Target, the RNA polymerase sigma factor 70 region 4 type 2 domain-containing protein from Myxococcota (possibly one domain of it): MSRTSMAEPSSSIFRERIEAVSGSIWRCLRRFGVPSNDVEDCFQSVLLQLHARWDTLGRLPVEELRKYACAVAIGVARAAARSRERAERGSYDLPDDLVARGTPESVAEQNEERAQLDAVLATLTDERREVFVLYELEGLTGAEIAELLGVPAGTVASRLRRARADFEAAVARSLAKSRRTRP

Starting design, a 92-residue minibinder: MSKDKGSPEWLRSGLDIKKYLEQHKKWAEEAIKKGDPKAKEQLEAVKEIEEILKLDEKEKKKKLKKLMKKYKKTNAIIWLIAVEVYEVLFGQ

This is the structural model for those sequences.
């Protein structure tokens, strides 16, 4: 693809290709715990990384571009998490106030299952959560995950097996807690 | 670059539900061939979700919530699939 032909045609093509994969970027960022306040900035960081390599990435079939963008998004989410950890060590402020915008009953109904899913995913280690999100939520095969992450296929398979077991156990614990709090 | 004047919604609502469900059906079908005892239930659940998606918005929301509650107790992976579909449709 021509990288030097023009600004506007190149920009329009880039935007169209990004539209095709933006949902996967968004889901990866959310499921790796990027707060609502940070998600747009993280999304822009992903776009900057994709744009910086567009001469190569722009030639890929859309599904290959999607897989690459998922890997970039997870990397951005991990870097953002480490920056939050450093800031918290330096000062103790709780900056998660964006979620409090909705009305209590409306927000509670719409967010209950999502909050439970996010809480369960947070119990997985980063490596198991990564393969779990890519496999179960984004539909990549184990072989594709192995290639993207640079780890052996057997390692991906064992991580998926453990992640699934951890996920199932965490859901069961959530249910046990709910039963005890009901009359 | 995005002129976020428009809407963060297009950034958030990118799951192609039909493609997502088709992928899970394919995986369940392959797992059935390998003798995975949970794969048949997974295939049936995905098909159930597809039928729910044909309903009007009020019934769709009601039945997806019921399906999420049912499978959270019995099959966490099916629960996950249902939550993702629900969030795309009603979580914004």
């Amino acid at each position: 693809m021509s990288r030097t032909s023009m600004a506007e045609p190149s920009s329009s093509i880039f935007r169209e290709r990004i539209e095709a994969v933006s949902g996967s970027i968004w889901r990866c960022l959310r499921r790796f715990g990027v707060p609502s306040n940070d998600v747009e900035d993280c999304f822009q960081s992903v776009l900057l990384q994709l744009h910086a390599r567009w001469d190569t990435l722009g030639r890929l079939p859309v599904e290959e571009l999607r897989k690459y963008a998922c890997a970039v998004a997870i990397g951005v989410a991990r870097a953002a998490a480490r920056s939050r950890e450093r800031a918290e060590r330096g000062s103790y402020d709780l900056p998660d106030d964006l979620v409090a915008r909705g009305t209590p009953e409306s927000v509670a109904e719409q967010n209950e299952e999502r909050a439970q899913l996010d809480a369960v995913l947070a119990t997985l280690t980063d490596e198991r959560r990564e393969v779990f999100v890519l496999y179960e939520l984004e539909g990549l095969t184990g072989a594709e995950i192995a290639e993207l992450l640079g780890v052996p296929a057997g390692t991906v398979a064992s991580r998926l097996r453990r992640a699934r077991a951890d996920f199932e156990a965490a859901v069961a614990r959530s249910l046990a807690k709910s039963r005890r709090t009901r009359p | 670059m995005s002129k976020d004047k428009g809407s963060p919604e297009w950034l958030r609502s990118g799951l192609d539900i039909k493609k997502y469900l088709e992928q899970h059906k394919k995986w369940a079908e392959e797992a059935i061939k390998k003798g995975d005892p949970k794969a048949k239930e997974q295939l049936e659940a995905v098909k159930e979700i597809e039928e729910i998606l044909k309903l009007d918005e009020k019934e769709k929301k009601k039945k997806l919530k019921k399906l999420m509650k049912k499978y959270k107790k019995t099959n966490a992976i099916i629960w996950l699939i249902a939550v993702e579909v629900y969030e795309v449709l009603f979580g914004q």

The site centres on a hydrophobic patch of helical target residues, Leu117, Phe132, Leu137, Phe167 and Val171, bordered by the charged Arg31, Glu113, Glu136 and Arg164. Binder helix 4 lies across this patch, with helix 3 at one edge. Helix 1 meets the target from Tyr135 to Gly139, and the binder's N-terminal loop reaches the target's N-terminal region. All structures and binding effects described here are computed predictions rather than measurements.

## Mutant 1: p.Ile77Val

The binder bearing p.Ile77Val is predicted to engage the target about as tightly as the running best, here the starting design. In helix 4, Ile77 rests against target Phe132, Arg164 and Phe167, whereas the shorter valine reaches only Phe132. The pose shifts and helix 1 exchanges several contacts, suggesting that the interface can adjust to a slightly smaller aliphatic side chain. The mutation is not kept.

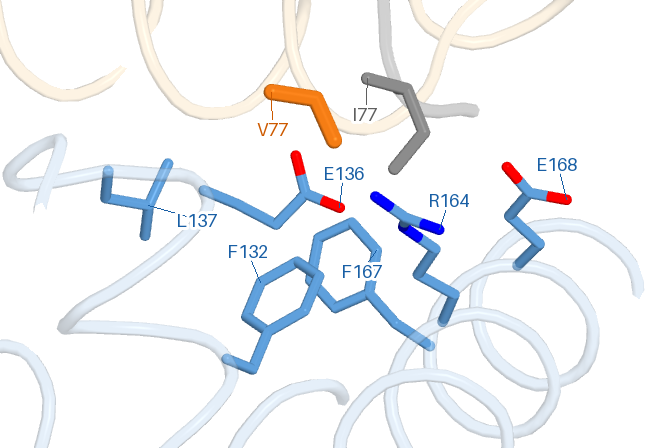
p.Ile77Val, with the old side chain in gray, the new one in orange, and target residues including Phe132, Arg164 and Phe167 in blue. The close-ups each come from a single predicted structure, whose polar contacts are dashed; the text goes by what most predictions agree on, which may be fewer bonds.

## Mutant 2: p.Lys72Glu

p.Lys72Glu yields a binder predicted to grip the target less firmly than the running best. Lys72, in helix 3, hydrogen-bonds to target Gln116 and lies along Val171 and Leu175. Glutamate keeps only the Leu175 contact, and in the shifted pose binder Trp79 loses its hydrogen bond to target Glu113. Lysine probably suits this edge because it combines a long aliphatic stem with a terminal donor, and it stays.

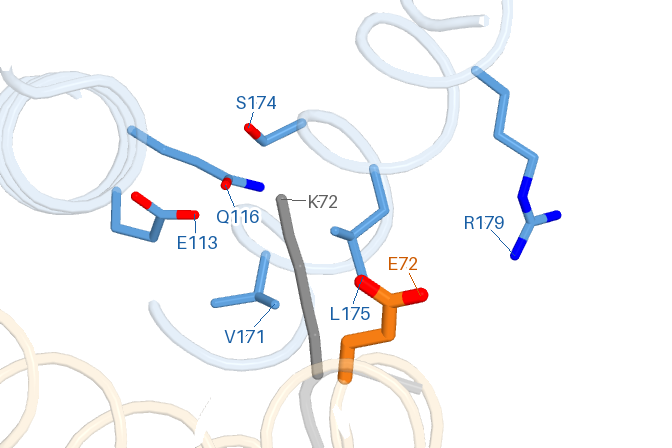
p.Lys72Glu beside target Gln116, Val171 and Leu175.

## Mutant 3: p.Leu11Ile + p.Tyr20Phe + p.Ala76Phe + p.Leu80Asp

The binder with these four mutations is expected to bind less avidly than the running best. In helix 4, Asp80 forms a salt bridge with target Arg31 but gives up leucine's contacts with Phe132, Glu136 and Phe167, which the bulky binder Phe76 now covers. Binder Phe20 moves from target Leu137 to Arg27 as the pose shifts, while Ile11 still meets target Phe43. A carboxylate at the hydrophobic patch may be costly, but its effect is not isolated. None is kept.

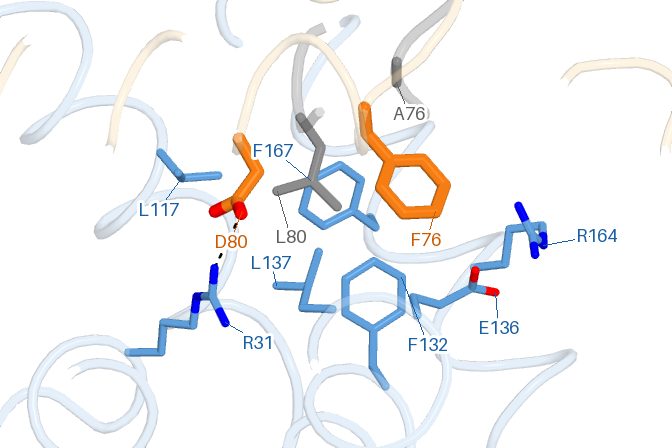
p.Leu80Asp + p.Ala76Phe with target Arg31, Leu117, Phe132, Leu137 and Phe167.

## Mutant 4: p.Val88Thr

The binder is changed by p.Val88Thr, and predicted binding is enhanced. This helix 4 position exchanges a methyl group for a hydroxyl, but neither residue contacts the target consistently, so the contacts do not explain the gain. The mutant becomes the running best.

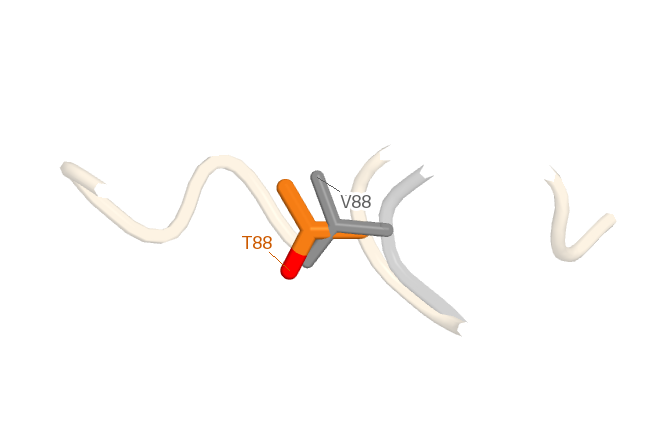
p.Val88Thr, with no target residue near enough to be drawn.

## Mutant 5: p.Ser13Trp + p.Leu15Thr + p.Tyr20Asn + p.Trp79Ile

With these mutations, the binder is expected to bind far less tightly. In the running best, loop residues Ser13 and Leu15 contact target Arg27, and Tyr20 meets target Leu137. Binder Trp79 hydrogen-bonds to target Glu113 while covering Gln116, Leu117, Phe167 and Val171. The mutant cannot be placed reliably, so its contacts are unknown. Losing the large indole is one plausible cause among several, and the set is discarded.

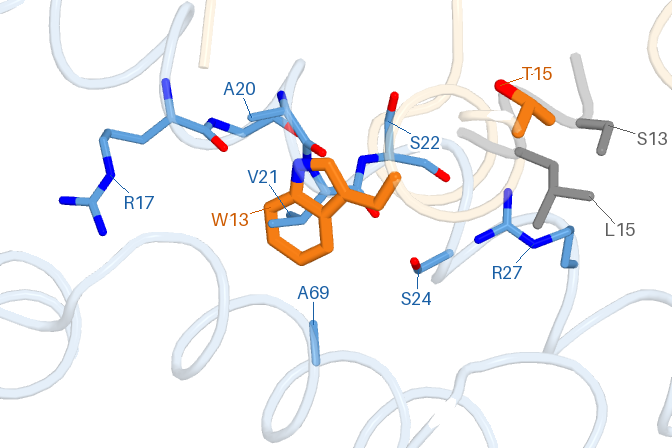
p.Ser13Trp + p.Leu15Thr, with the mutant laid onto the earlier design's pose, near target Ala20, Ser24 and Arg27.

## Mutant 6: p.Met68Gln + p.Lys72Arg + p.Ala76Tyr + p.Ile77Glu

The binder bearing this set is predicted to engage the target far less tightly than the running best does. In helix 3, Gln68 adds a hydrogen bond to target Asn111, and Arg72 leaves target Gln116, Val171 and Leu175 to pair with Glu113. In helix 4, Tyr76 and Glu77 both make polar contacts with target Arg164, but Glu77 also approaches the like charge of target Glu136. Repulsion and lost nonpolar contacts may together outweigh the new bonds. The set is dropped.

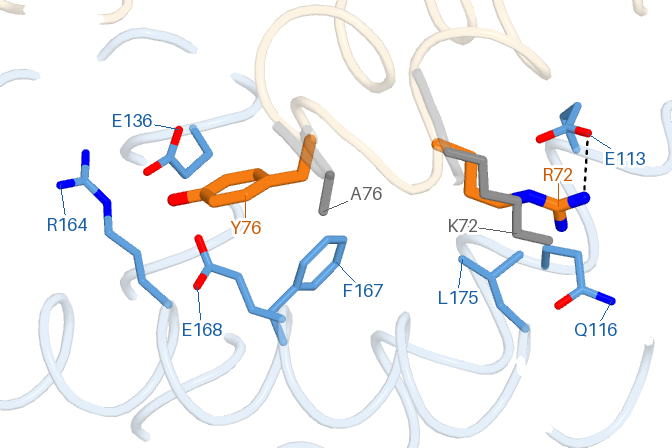
p.Lys72Arg + p.Ala76Tyr with target Glu113, Gln116, Arg164 and Phe167.

## Mutant 7: p.Gly91Gln

p.Gly91Gln yields a binder modelled to grip the target about as firmly as the running best. Gly91, in the C-terminal loop, grazes target Asn111, and glutamine only brushes Gln110 as well. The position seems too peripheral for the added amide to matter, and glycine stays.

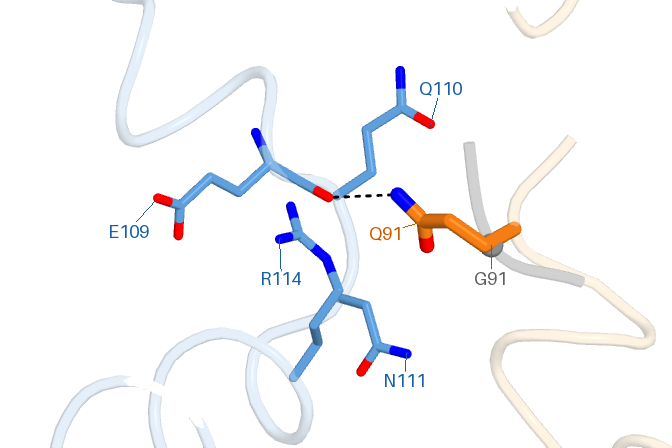
p.Gly91Gln near target Gln110 and Asn111.

## Mutant 8: p.Tyr20Gly

The binder with p.Tyr20Gly is predicted to bind less avidly than the running best. Tyr20, in helix 1, leans on target Leu137, whereas glycine makes no lasting contact. The pose shifts, and binder Asp16 gains a salt bridge with target Arg27. Loss of the ring, perhaps compounded by glycine's low helix propensity, probably outweighs this gain. Tyrosine is retained.

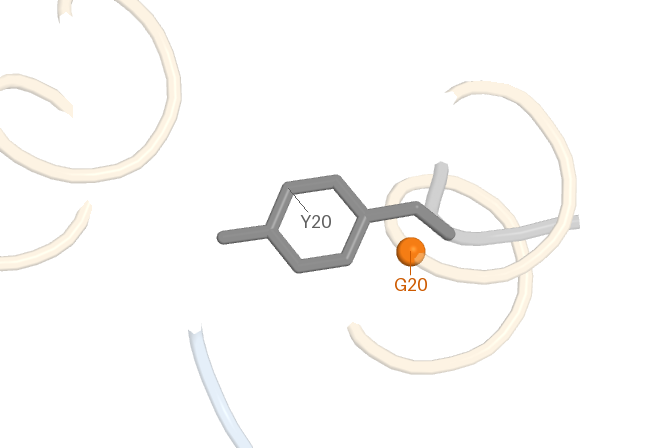
p.Tyr20Gly, with the old binder laid onto the new pose and no target residue close enough to draw.

## Mutant 9: p.Arg12Asn

The binder is changed by p.Arg12Asn, with essentially no net effect on predicted binding. This loop arginine only skims target Gly23 and Trp26, and asparagine skims Gly23 alone, so the charge appears to contribute little. Binder Ile77 also loses contact with target Arg164 without evident cost. The mutation is not carried forward.

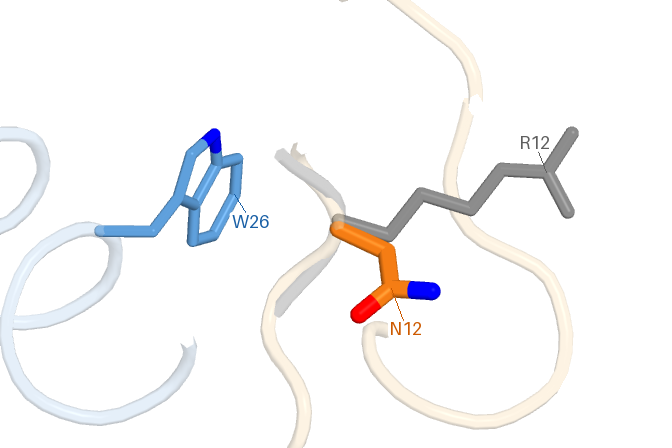
p.Arg12Asn beside target Trp26.

## Mutant 10: p.Glu84Tyr

With p.Glu84Tyr, the binder is expected to bind less tightly. Glu84, in helix 4, forms a salt bridge with target Arg31 and rests on Leu137. Tyrosine keeps the Leu137 contact but hydrogen-bonds to target Arg27 instead, and binder Lys72 loses touch with target Val171. A flexible polar side chain that reaches Arg31 may fit better than a rigid ring. The running best is unchanged.

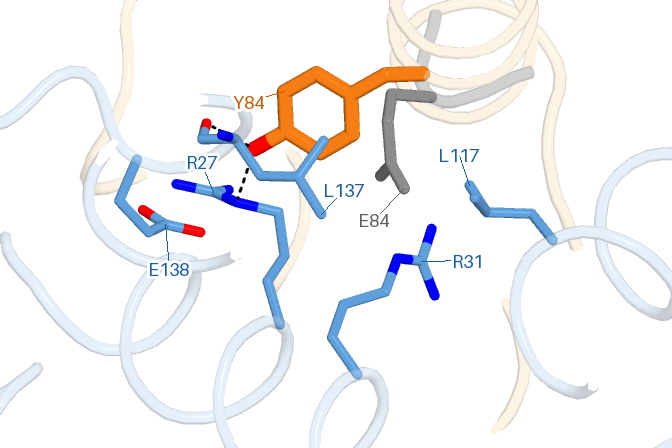
p.Glu84Tyr with target Arg27, Arg31 and Leu137.

## Mutant 11: p.Ser13Pro + p.Trp79Tyr + p.Val83Asn + p.Gln92Arg

The binder bearing these mutations is computed to engage the target far less tightly than the running best does. Tyr79 preserves the hydrogen bond to target Glu113 but none of tryptophan's packing, and Asn83 hardly reaches target Glu113 and Leu117, where valine sat. Loop residue Pro13 lacks serine's backbone hydrogen bond to target Arg27, while the terminal Arg92 stays marginal. The pose shifts. Thinner hydrophobic coverage by helix 4 is a likely, though unisolated, cause. None is kept.

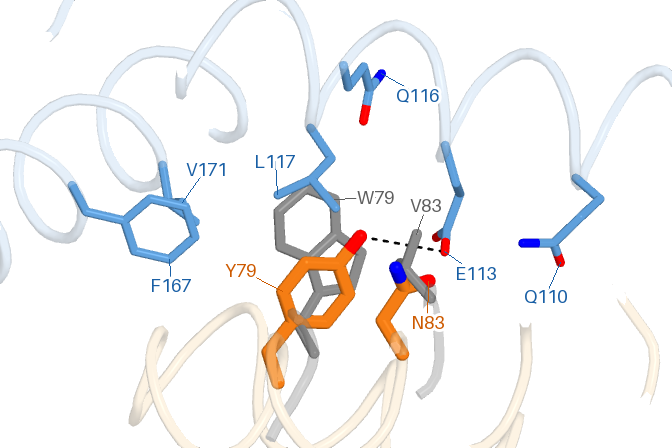
p.Trp79Tyr + p.Val83Asn with target Glu113, Leu117, Phe167 and Val171.

## Mutant 12: p.Ser13Leu + p.His24Gln + p.Ile77Tyr + p.Val83Lys

This combination yields a binder predicted to grip the target far less firmly than the running best. No trustworthy pose emerges, so only the former contacts are known. Binder Ser13 and His24 hydrogen-bond to target Arg27 and the Glu136 backbone, respectively, while binder Ile77 and Val83 flank the hydrophobic patch. Added bulk at 77 or charge at 83 could disturb the seating of helix 4. The set is discarded.

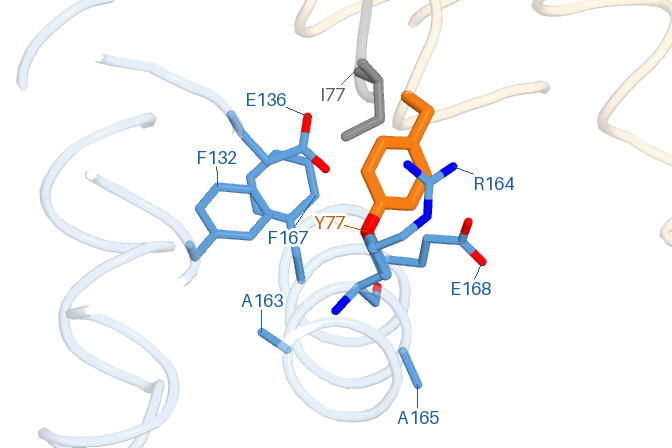
p.Ile77Tyr with target Phe132, Glu136, Arg164 and Phe167.

## Mutant 13: p.Leu11Ile + p.Ser13Phe + p.Ile77Lys + p.Val83Glu

The binder with these mutations is expected to bind far less avidly than the running best. Lys77 and Glu83 form salt bridges with target Glu136 and Arg31, respectively, but position 77 abandons target Phe132, Arg164 and Phe167. Binder loop positions 11 and 13 lose their backbone hydrogen bonds, and in the shifted pose helix 1 loses contacts with target Glu136 and Leu137. New ion pairs again appear a poor exchange for the original fit. None is retained.

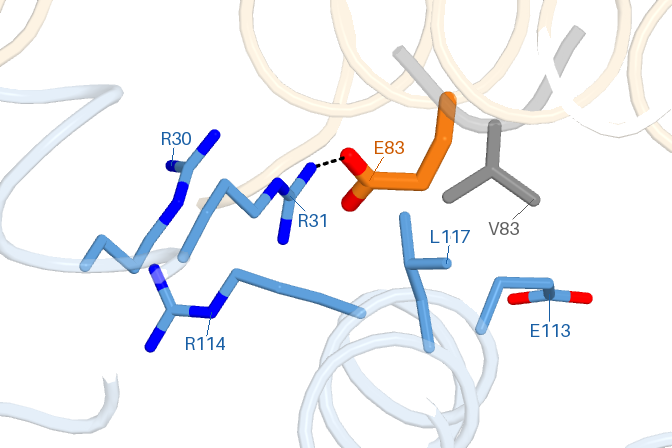
p.Val83Glu with target Arg31, Glu113, Arg114 and Leu117.

## Mutant 14: p.Leu11Val

The binder is changed by p.Leu11Val, and predicted binding stays about level. Loop residue Leu11 contacts target Trp26, Glu40 and Phe43, and its backbone hydrogen-bonds to Trp26. Valine loses that bond but nestles against target Ser22, Trp26 and Phe43, which may be enough nonpolar contact. Leucine stays.

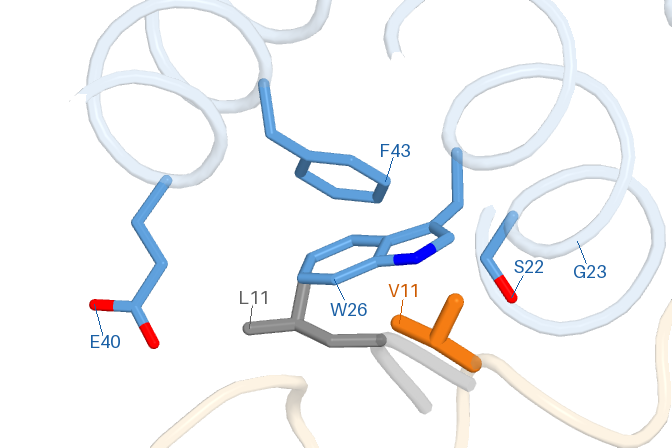
p.Leu11Val with target Ser22, Trp26, Glu40 and Phe43.

## Mutant 15: p.Gly6Ser

With p.Gly6Ser, the binder is expected to bind about as tightly as before. Neither residue at this loop position holds a contact with the target, which fits the neutral result. Binder Leu80 gains a contact with target Glu136 to no apparent benefit, and the mutation is not adopted.

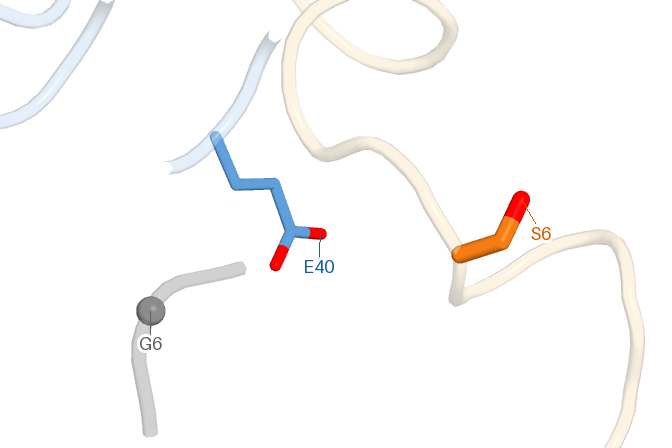
p.Gly6Ser near target Glu40, with the old binder laid onto the new pose.

## Mutant 16: p.Trp27Arg

The binder bearing p.Trp27Arg is predicted to engage the target more tightly than the running best does. Trp27, in helix 1, lies against target Tyr135 and Gly139, where a helix gives way to a loop. Arginine keeps the Tyr135 contact and adds hydrogen bonds to the backbone of target Tyr135 and Leu140. Carbonyls at a helix end are good partners for a guanidinium group, which probably explains the gain. The mutation joins p.Val88Thr in the running best.

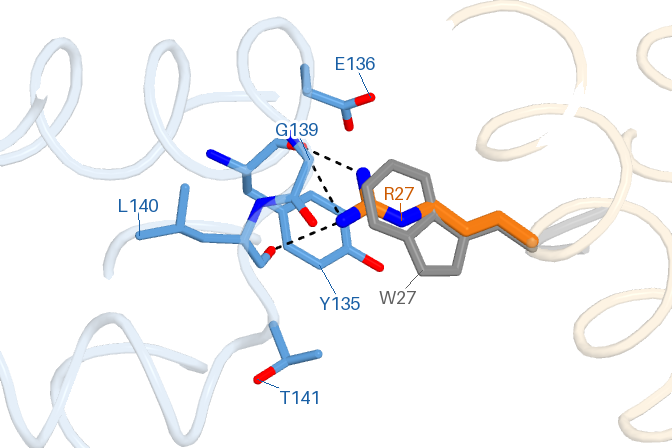
p.Trp27Arg with target Tyr135, Gly139 and Leu140.

## Mutant 17: p.Ser7Pro + p.Trp10Tyr + p.Leu80Ala + p.Glu84Gln

This combination yields a binder predicted to grip the target more firmly than the running best. In helix 4, Gln84 replaces the salt bridge with hydrogen bonds to target Arg31, Glu138 and the Leu137 backbone. Ala80 keeps target Phe167 but releases Leu117, Phe132 and Leu137. In the binder loop, Pro7 newly meets target Trp26, while position 10 still lacks a stable contact.

The pose shifts, with binder Arg12 gaining backbone hydrogen bonds to target Ser22 and Gly23, and binder Lys19 losing its salt bridge to target Glu63. The smaller residue 80 may let the binder settle differently, but no mutation can be credited alone. All four are kept.

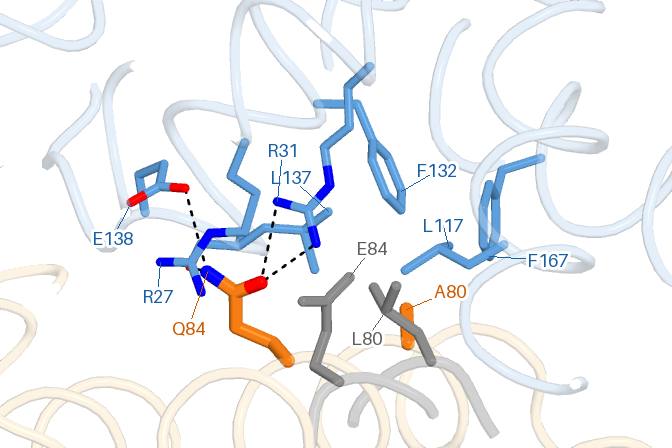
p.Leu80Ala + p.Glu84Gln with target Arg31, Leu137, Glu138 and Phe167.

## Final design and what the predictions favor

The overall best design, predicted to bind far better than the start, carries p.Ser7Pro + p.Trp10Tyr + p.Trp27Arg + p.Leu80Ala + p.Glu84Gln + p.Val88Thr: MSKDKGPPEYLRSGLDIKKYLEQHKKRAEEAIKKGDPKAKEQLEAVKEIEEILKLDEKEKKKKLKKLMKKYKKTNAIIWAIAVQVYETLFGQ

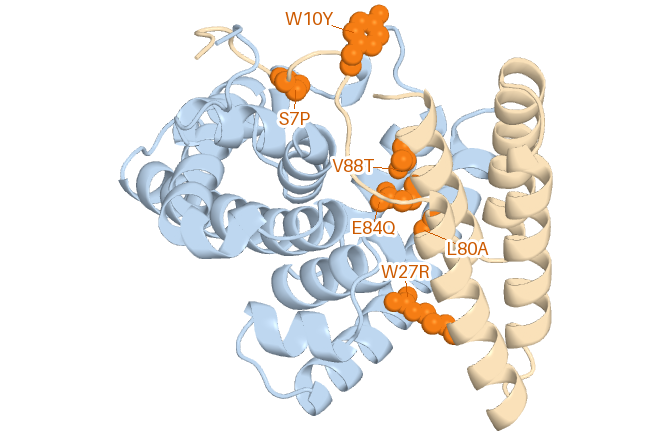
The final complex, with the target in pale blue, the binder in pale orange, and side chains that differ from the start as orange spheres.

The predictions favor an uncharged, largely nonpolar helix face over the target's hydrophobic patch. Binder Trp79 supplies broad packing and a hydrogen bond, supported by Ala76, Val83 and isoleucine or valine at 77. Position 80 accommodates leucine or, alongside its companion mutations, alanine.

Around this core, the models favor hydrogen-bond donors that also pack. Binder Lys72 reaches target Gln116, and binder Tyr20, Gln23, His24, Arg27 and Gln84 bond to the target backbone between Tyr135 and Leu140. In the final pose, binder Glu87 pairs with target Arg30, Arg31 and Arg114, and binder Thr88 hydrogen-bonds to target Arg27. The binder's N-terminal loop adds packing from Pro7 and Leu11 and backbone hydrogen bonds from residues 12 to 14. The single mutations tried at binder positions 6, 11, 12 and 91 make little predicted difference.

The predictions argue directly against glutamate at binder position 72, glycine at 20 and tyrosine at 84. Less certainly, because the evidence comes from combined mutations, they disfavor charge at 77, 80 or 83, aromatic bulk at 76 or 77, and replacement of Trp79, even where a new salt bridge forms.